Tuning a nanobody against an M15 family peptidase

A tryptophan sits in a loop of an M15 family peptidase from a Desulfobacterales bacterium, offering a broad ring to lean on and an NH group to hydrogen bond with. It is part of the site addressed here by a 121-residue nanobody. All structures and binding effects below are computed estimates that only experiments could confirm.

The target sequence: MPNLTERDMLRLATCDVRWQMLLPKIAEKMWLMVIGGHRNEEKQNEAFRNGLTQVRWPNSKHNLEPSLAVDLAPLPLDWKNTRHFFELAAHVWAESLKNDVSVIWGGSFSFGDYGHFELR

The starting nanobody: DVQLVESGGGLVQAGGSLRLSCAASGFTFGDSTMYWGRQAPGKGREWVSGIKAGSINTAYASSVKGRFTISRDNAKNTLYLQMNNLKPEDTALYYCARLDDEDPFKPEYYWGQGTQVTVSS

Predicted structure:
Amino acid sequence: MPNLTERDMLRLATCDVRWQMLLPKIAEKMWLMVIGGHRNEEKQNEAFRNGLTQVRWPNSKHNLEPSLAVDLAPLPLDWKNTRHFFELAAHVWAESLKNDVSVIWGGSFSFGDYGHFELR
Amino acid sequence: DVQLVESGGGLVQAGGSLRLSCAASGFTFGDSTMYWGRQAPGKGREWVSGIKAGSINTAYASSVKGRFTISRDNAKNTLYLQMNNLKPEDTALYYCARLDDEDPFKPEYYWGQGTQVTVSS
């Protein structure tokens, strides 16, 4: 897809078909990268050790096959630019509403996981 | 070792043009999203333009859109910035940057040393 890199596409392919349908449309609206989709036990434990999740395997939506969760970031990447992450979330929500898909944004979590999105 | 070496900066009168180059080594250039950034005296670094892996997909800061063109030559491992209709406010140290996103837990930027662009009125 023209607005997703090969690495983005490989990561997206590990996600639920609803993400595979939504993400290319969202990428037409703003630059983004797909950070990750499915995480196996080893990757989930690594994410926990690195402080990137509060959840141990197998309790994350990332642990499902296909993954119900996807991690995204707006580009250019700047983890401190929360306004850019809110812009991304707005595009995700707009596209999800158009397509009747229920999405939860991690920016509402107490941990503040601004790049995390999950179905239901 | 990742290396990014910018060149092509200089002094130019307002309205003029310059073409910046960034010679890249130490990574697979064609698989990398590349950026130009700049830092004016007394200001923070800002993004100028980006080009995704595959070279079709480009983006620009609103202040340079229509005047600057980013491009890449994957065969020469070189990133370019064509700067036209330069203004004094474009005066800055211009940096090439690579986003390394191979590790999903540690996406990070590598920056070059920069090349100075000075636009006189």

Numbering runs sequentially along each chain, with no antibody scheme. Of the binder's three recognition loops, CDR1 and CDR2 start out around that tryptophan, the target's Trp31, while CDR3 reaches toward the target's Arg7, Ile35, Arg39 and Leu77. Each mutant is compared with the parent sequence, meaning the best design so far.

Against the target, the CDR2 mutant Asn57Leu is predicted to perform far worse than the parent sequence. The asparagine hydrogen bonds to the target's Asn3 and Trp31 and to the backbone of Pro2, whereas leucine merely rests against Asn3. Leucine is similar in size but has no polar group, so the missing hydrogen bonds are the likely cost.

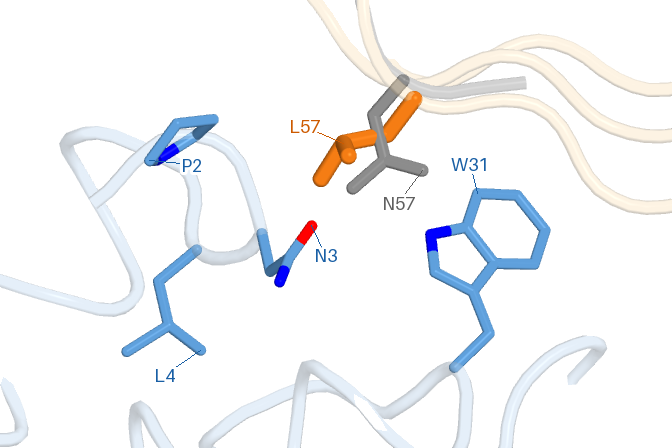
Asn57Leu, with the old side chain in gray, the new one in orange, and the target's Pro2, Asn3, Leu4 and Trp31 in blue. The close-ups each come from a single predicted structure, whose polar contacts are dashed; some don't hold up in repeat predictions, and the text doesn't count them.

After Asp31Ser in CDR1, the predicted affinity is about the same. The aspartate only grazes the target's Arg7, and serine makes no lasting contact, so there seems little to lose or gain. The aspartate stays.

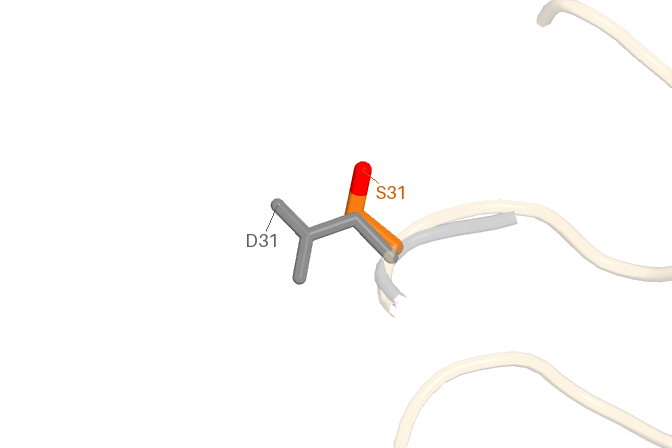
Asp31Ser, with no target residue close enough to draw.

The predicted effect of Phe105His, in CDR3, is weaker binding. Phenylalanine lies against the target's Arg39, Lys43, Glu46, Ala47 and Leu52, and histidine keeps only Leu52. A backbone hydrogen bond from the binder's Glu102 to the target's Arg11 also goes. The smaller, more polar ring probably covers this surface less well, since even charged residues have hydrocarbon stems to bury.

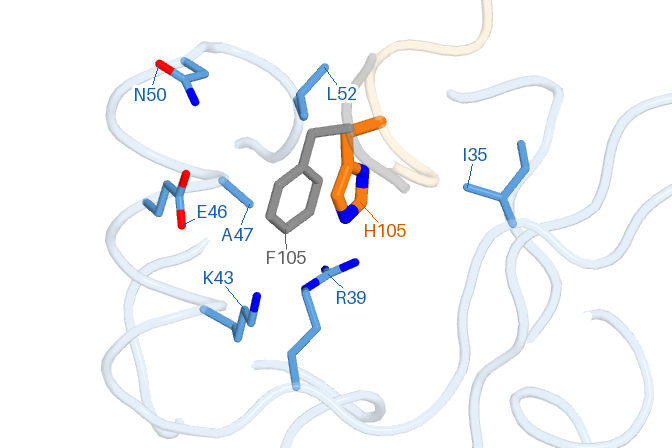
Phe105His among the target's Arg39, Lys43, Glu46, Ala47 and Leu52.

According to the prediction, the CDR3 pair Pro104Met and Tyr109Arg makes the binder worse at holding the target. Methionine touches the target's Ile35 just as proline does. Arginine, however, gives up both the tyrosine's packing against the target's Leu77 and its hydrogen bond to that backbone. This is a plausible cause, though it cannot be separated from the loss of proline's rigidity.

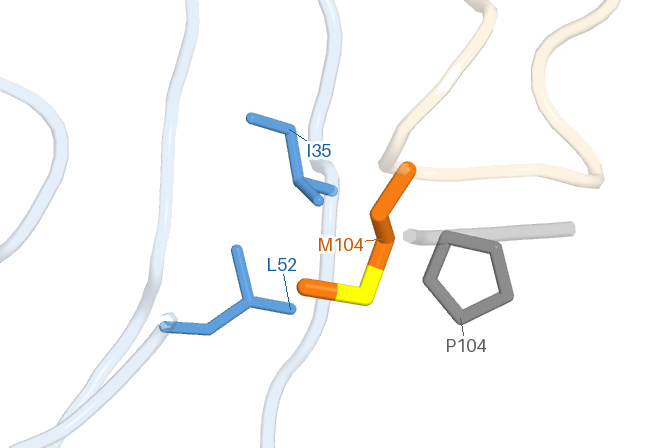
Pro104Met near the target's Ile35 and Leu52, with the old binder laid onto the new pose.

The CDR2 mutant Ile56Asp is predicted to outperform the parent sequence. Neither residue holds a steady contact with the target, and the only shift is that the binder's Tyr35 leaves the target's Trp31, so the contacts do not explain the gain. Asp56 is carried forward.

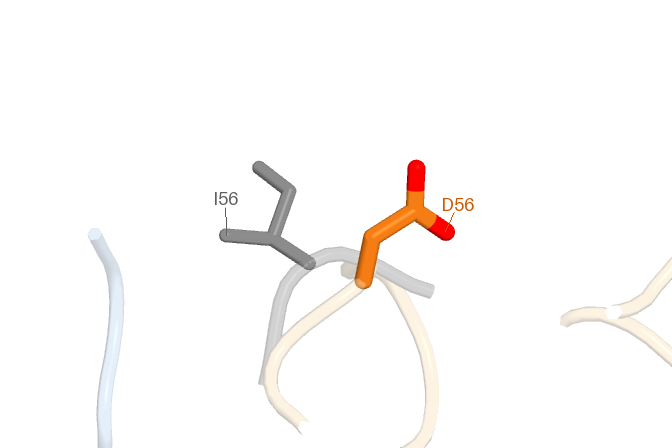
Ile56Asp, with no target residue near enough to show.

After Thr33His in CDR1, the computed affinity is much lower. Threonine just brushes the target's Thr5 and Trp31, while histidine reaches Leu75. Several contacts appear elsewhere, but the binder's Asn57 stops leaning on the target's Trp31. The bulkier ring may disturb the fit around the tryptophan, although the contacts hardly account for so large a drop.

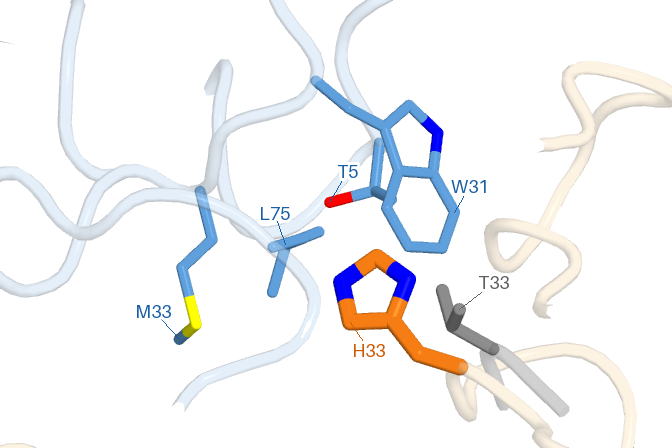
Thr33His beside the target's Thr5, Trp31, Met33 and Leu75.

The expected effect of Tyr35Glu, in CDR1, is stronger binding. Tyrosine rests on the target's Pro76, whereas glutamate lies against Trp31. The binder's Thr33 and framework Trp47 also settle onto that tryptophan, and its Lys52 gains a salt bridge with the target's Asp8. Removing a large ring may let these neighbours seat more closely. Glu35 joins the parent sequence.

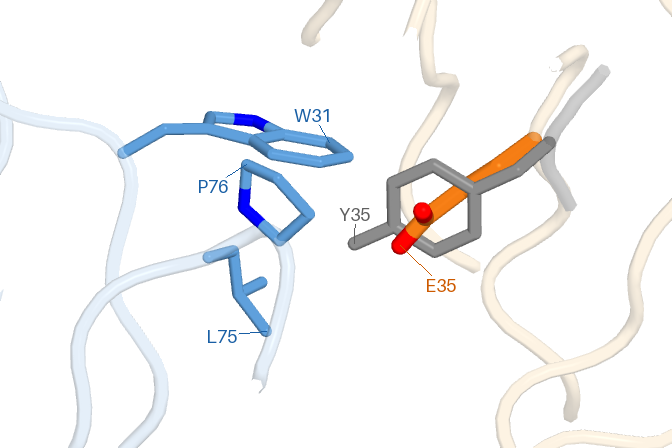
Tyr35Glu with the target's Trp31, Leu75 and Pro76.

In the prediction, Phe105Tyr loosens the binder's hold on the target. Tyrosine hydrogen bonds to the target's Arg39 and Asp71 and touches Ile35 and Leu52, but it abandons phenylalanine's packing along Arg39, Lys43, Glu46 and Ala47. A hydroxyl must shed water to make such bonds, and in this setting they may not repay the lost packing.

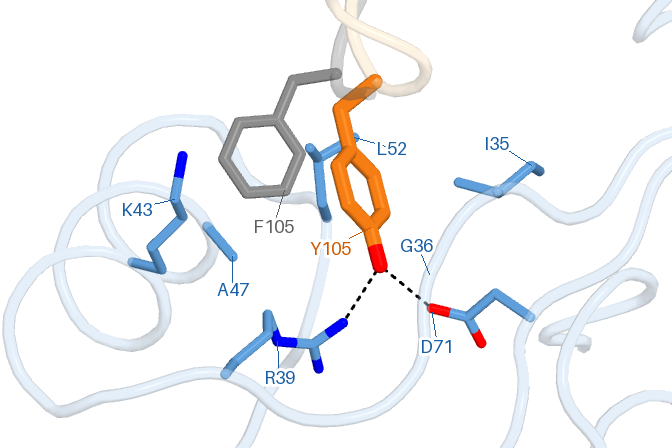
Phe105Tyr among the target's Ile35, Arg39, Lys43, Leu52 and Asp71.

With Gly50Asp in CDR2 and Pro104Glu in CDR3, the binder is predicted to perform on par with the parent sequence. Aspartate hydrogen bonds to the target's Trp31, which glycine scarcely reaches, and glutamate keeps the contact with the target's Ile35 while forming a salt bridge with Arg39. Meanwhile the binder's Thr33, Glu35 and Trp47 all come away from the tryptophan. Gains and losses appear to cancel, and neither mutation is kept.

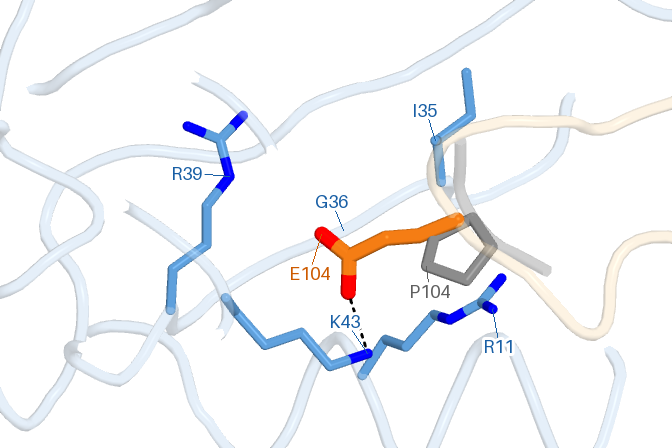
Pro104Glu near the target's Arg11, Ile35, Arg39 and Lys43.

After Asp103Glu and Glu108Arg, both in CDR3, the predicted affinity is higher. Their own contacts do not say why: position 103 trades a faint touch on the target's Arg11 for a spot near the like-charged Glu46, and position 108 has no steady partner before or after. The loop does shift, however. The binder's Pro104 moves from the target's Ile35 to Arg11, and its Phe105 forms a backbone-to-backbone hydrogen bond with that Ile35. This reseating may be the benefit, though neither mutation can be credited alone. Both are carried forward.

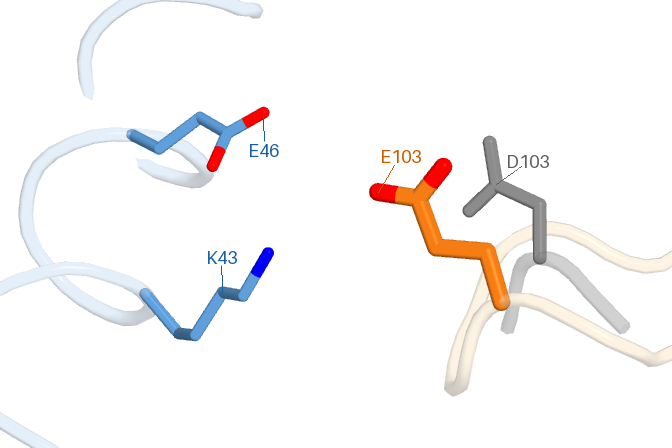
Asp103Glu beside the target's Lys43 and Glu46.

The predicted effect of combining the reversion Glu35Tyr with Phe105Tyr is weaker binding. In the parent sequence, Phe105 now nestles among the target's Ile35, Gly36, Gly37, Arg39, His62 and Asp71. Tyrosine there again bonds to Arg39 and Asp71, but leaves Gly37 and His62. The binder's Tyr35 returns to the target's Pro76, while the binder loses its Lys52 salt bridge and the contacts from Trp47 and Asn57 to the target's Trp31. That partly reverses the changes seen with Glu35, hinting that position 35 contributes to the decline.

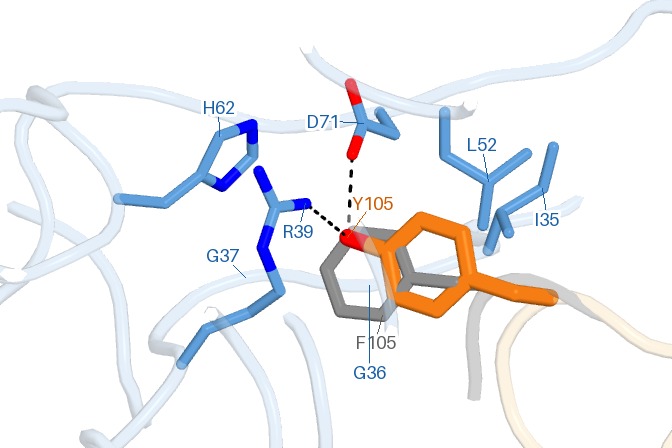
Phe105Tyr with the target's Ile35, Gly37, Arg39, His62 and Asp71.

According to the prediction, Ala53Glu in CDR2 leaves the binder less able to hold the target. Alanine barely reaches the target's Thr5, and glutamate lies against it, but the binder's Asn57 loses its hydrogen bond to the target's Asn3. The added packing may be a poor trade for that bond.

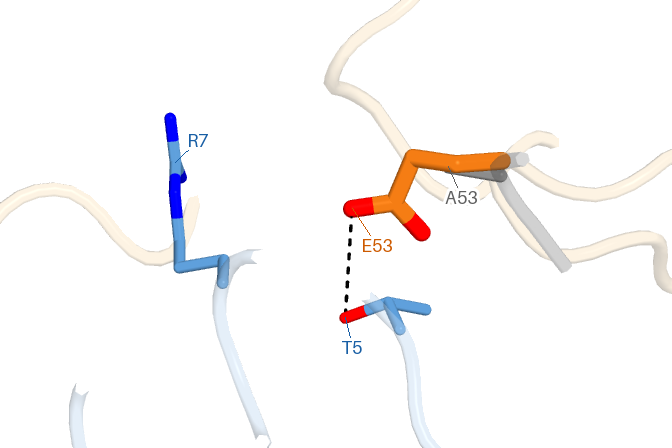
Ala53Glu next to the target's Thr5 and Arg7.

The CDR2 mutant carrying Lys52Trp and Ala59Met performs worse than the parent sequence in the prediction. Lysine hydrogen bonds to the target's backbone at Asn3 and Leu32 and pairs with Asp8, while tryptophan offers only packing against Asn3 and Trp31. Methionine touches the target's Trp31 as alanine does, and the binder's Asn57 loses its bond to that ring. Losing lysine's charged tip is the likelier cause, though neither mutation is tested alone.

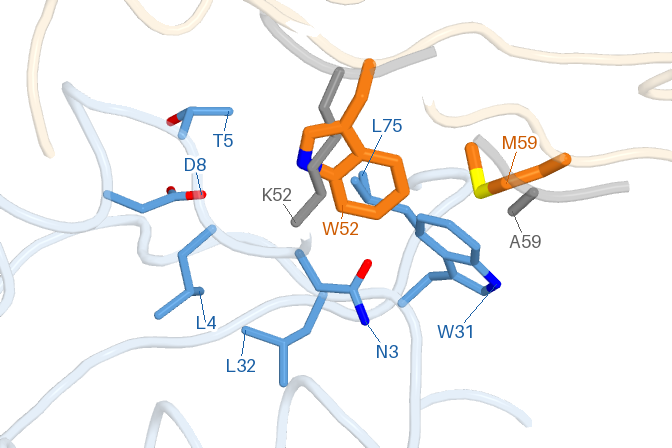
Lys52Trp and Ala59Met around the target's Asn3, Asp8, Trp31 and Leu32.

After Asn57Ser together with Phe105Tyr, the modelled affinity is about the same. Serine preserves the hydrogen bonds to the target's Asn3 and Trp31, and tyrosine once more exchanges contact with Gly37 and His62 for bonds to Arg39 and Asp71. The binder's Glu102 also picks up the target's Arg7 and Arg11, and its Pro107 meets the target's Trp79. Tyrosine therefore seems tolerable in some settings, but the parent sequence stays as it is.

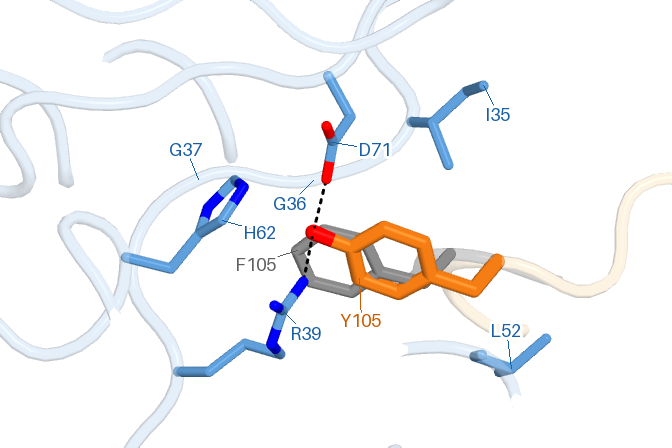
Phe105Tyr amid the target's Ile35, Gly36, Arg39, Leu52 and Asp71.

With Pro104Asp, binding is expected to be neither stronger nor weaker. Aspartate keeps proline's contact with the target's Arg11 and adds a salt bridge to it, while the bridge between the binder's Lys52 and the target's Asp8 disappears. One charge pair seems to replace another, and proline is retained.

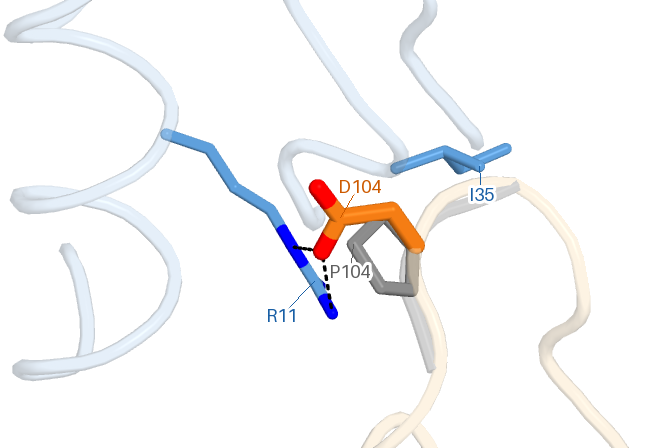
Pro104Asp beside the target's Arg11 and Ile35.

According to the prediction, Asn57Ser alone makes the binder no better or worse at holding the target. Both side chains hydrogen bond to the target's Asn3 and Trp31. Set beside the leucine mutant, this suggests that the ability to make those bonds matters more than which small polar residue makes them. Asparagine remains.

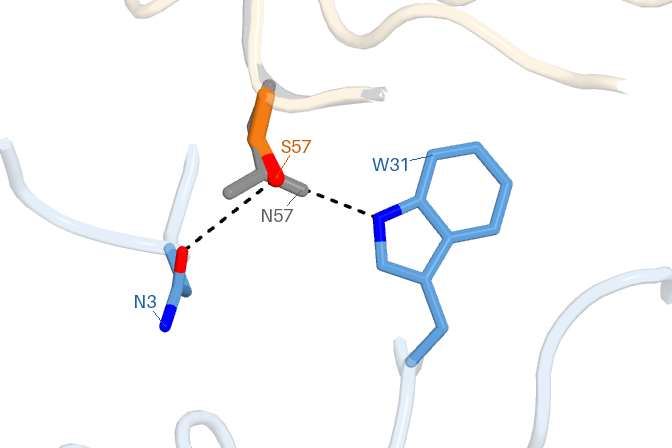
Asn57Ser with the target's Asn3 and Trp31.

The mutant combining Gly50Val and Phe105Glu is predicted to perform far worse than the parent sequence. Glutamate keeps the backbone bond to the target's Ile35 and forms a salt bridge with Arg39, but it sheds most of the ring's packing and brings a negative charge close to Asp71. Valine presses on the target's Trp31, while the binder's Trp47 loses its packing there and Asn57 its hydrogen bond. Either mutation could be costly.

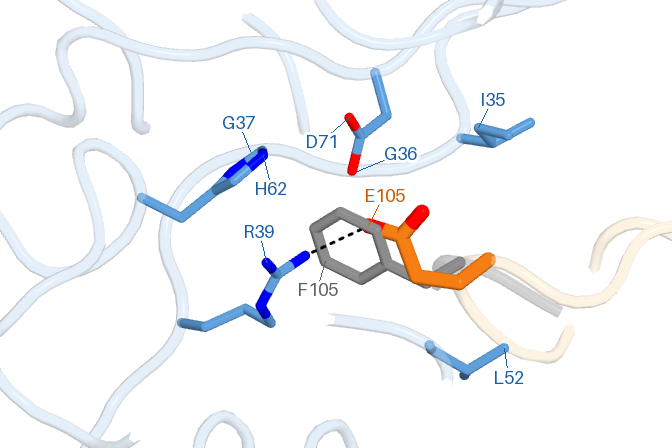
Phe105Glu among the target's Ile35, Arg39, His62 and Asp71.

After Thr58Met in CDR2 and Phe105His, the computed affinity is lower. Position 58 goes from grazing the target's Trp31 to having no steady contact. Histidine retains the backbone bond to the target's Ile35 and adds hydrogen bonds to Arg39 and Asp71, but no longer reaches Gly37 or His62. This agrees with the earlier histidine mutant, although methionine may share the responsibility.

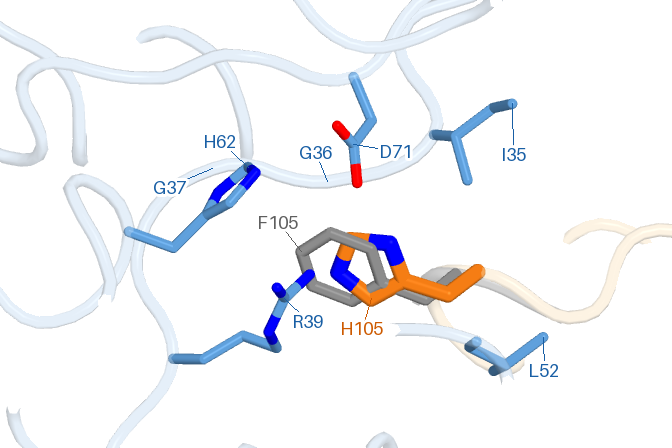
Phe105His surrounded by the target's Ile35, Gly37, Arg39, His62 and Asp71.

The best design overall carries Tyr35Glu, Ile56Asp, Asp103Glu and Glu108Arg. It is predicted to bind far better than the starting nanobody, and its interface is modelled with confidence.

The final sequence: DVQLVESGGGLVQAGGSLRLSCAASGFTFGDSTMEWGRQAPGKGREWVSGIKAGSDNTAYASSVKGRFTISRDNAKNTLYLQMNNLKPEDTALYYCARLDDEEPFKPRYYWGQGTQVTVSS

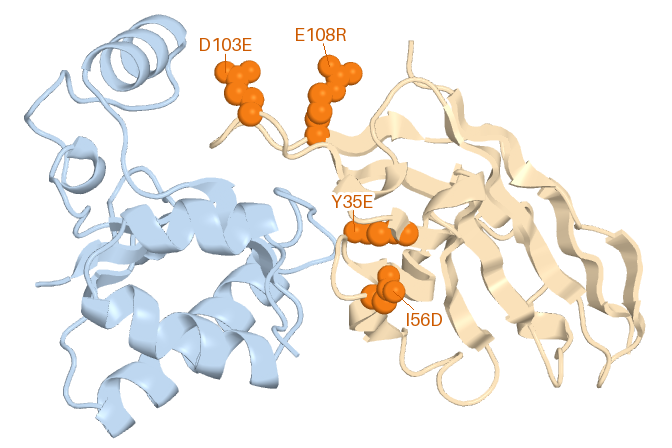
The whole final complex, with the target in pale blue, the binder in pale orange, and side chains that differ from the start as orange spheres.

The predictions favor a binder that surrounds the target's Trp31 with Thr33, Trp47 and Ala59, with threonine preferred to histidine at binder position 33 and glutamate to tyrosine at 35. Alongside that packing, they favor a small hydrogen-bonding residue at 57, either asparagine or serine, and a lysine at 52 to reach the target's backbone and Asp8. Aspartate at binder position 56 and the pairing of Glu103 with Arg108 also help, for reasons their own contacts do not reveal.

In CDR3, the predictions favor phenylalanine at 105, seated against the target's Ile35 to Gly37, Arg39, His62 and Asp71. Tyrosine at best breaks even there, and every mutant with histidine or glutamate at that position falls behind. The best design also keeps an acidic Asp101 for the target's Arg7 and Arg11, and uses Pro107 and Tyr109 to cover the target's Leu77. The thing to avoid is a new contact that displaces established ones, because in these models an extra hydrogen bond or salt bridge often brings no gain when existing packing or polar bonds give way.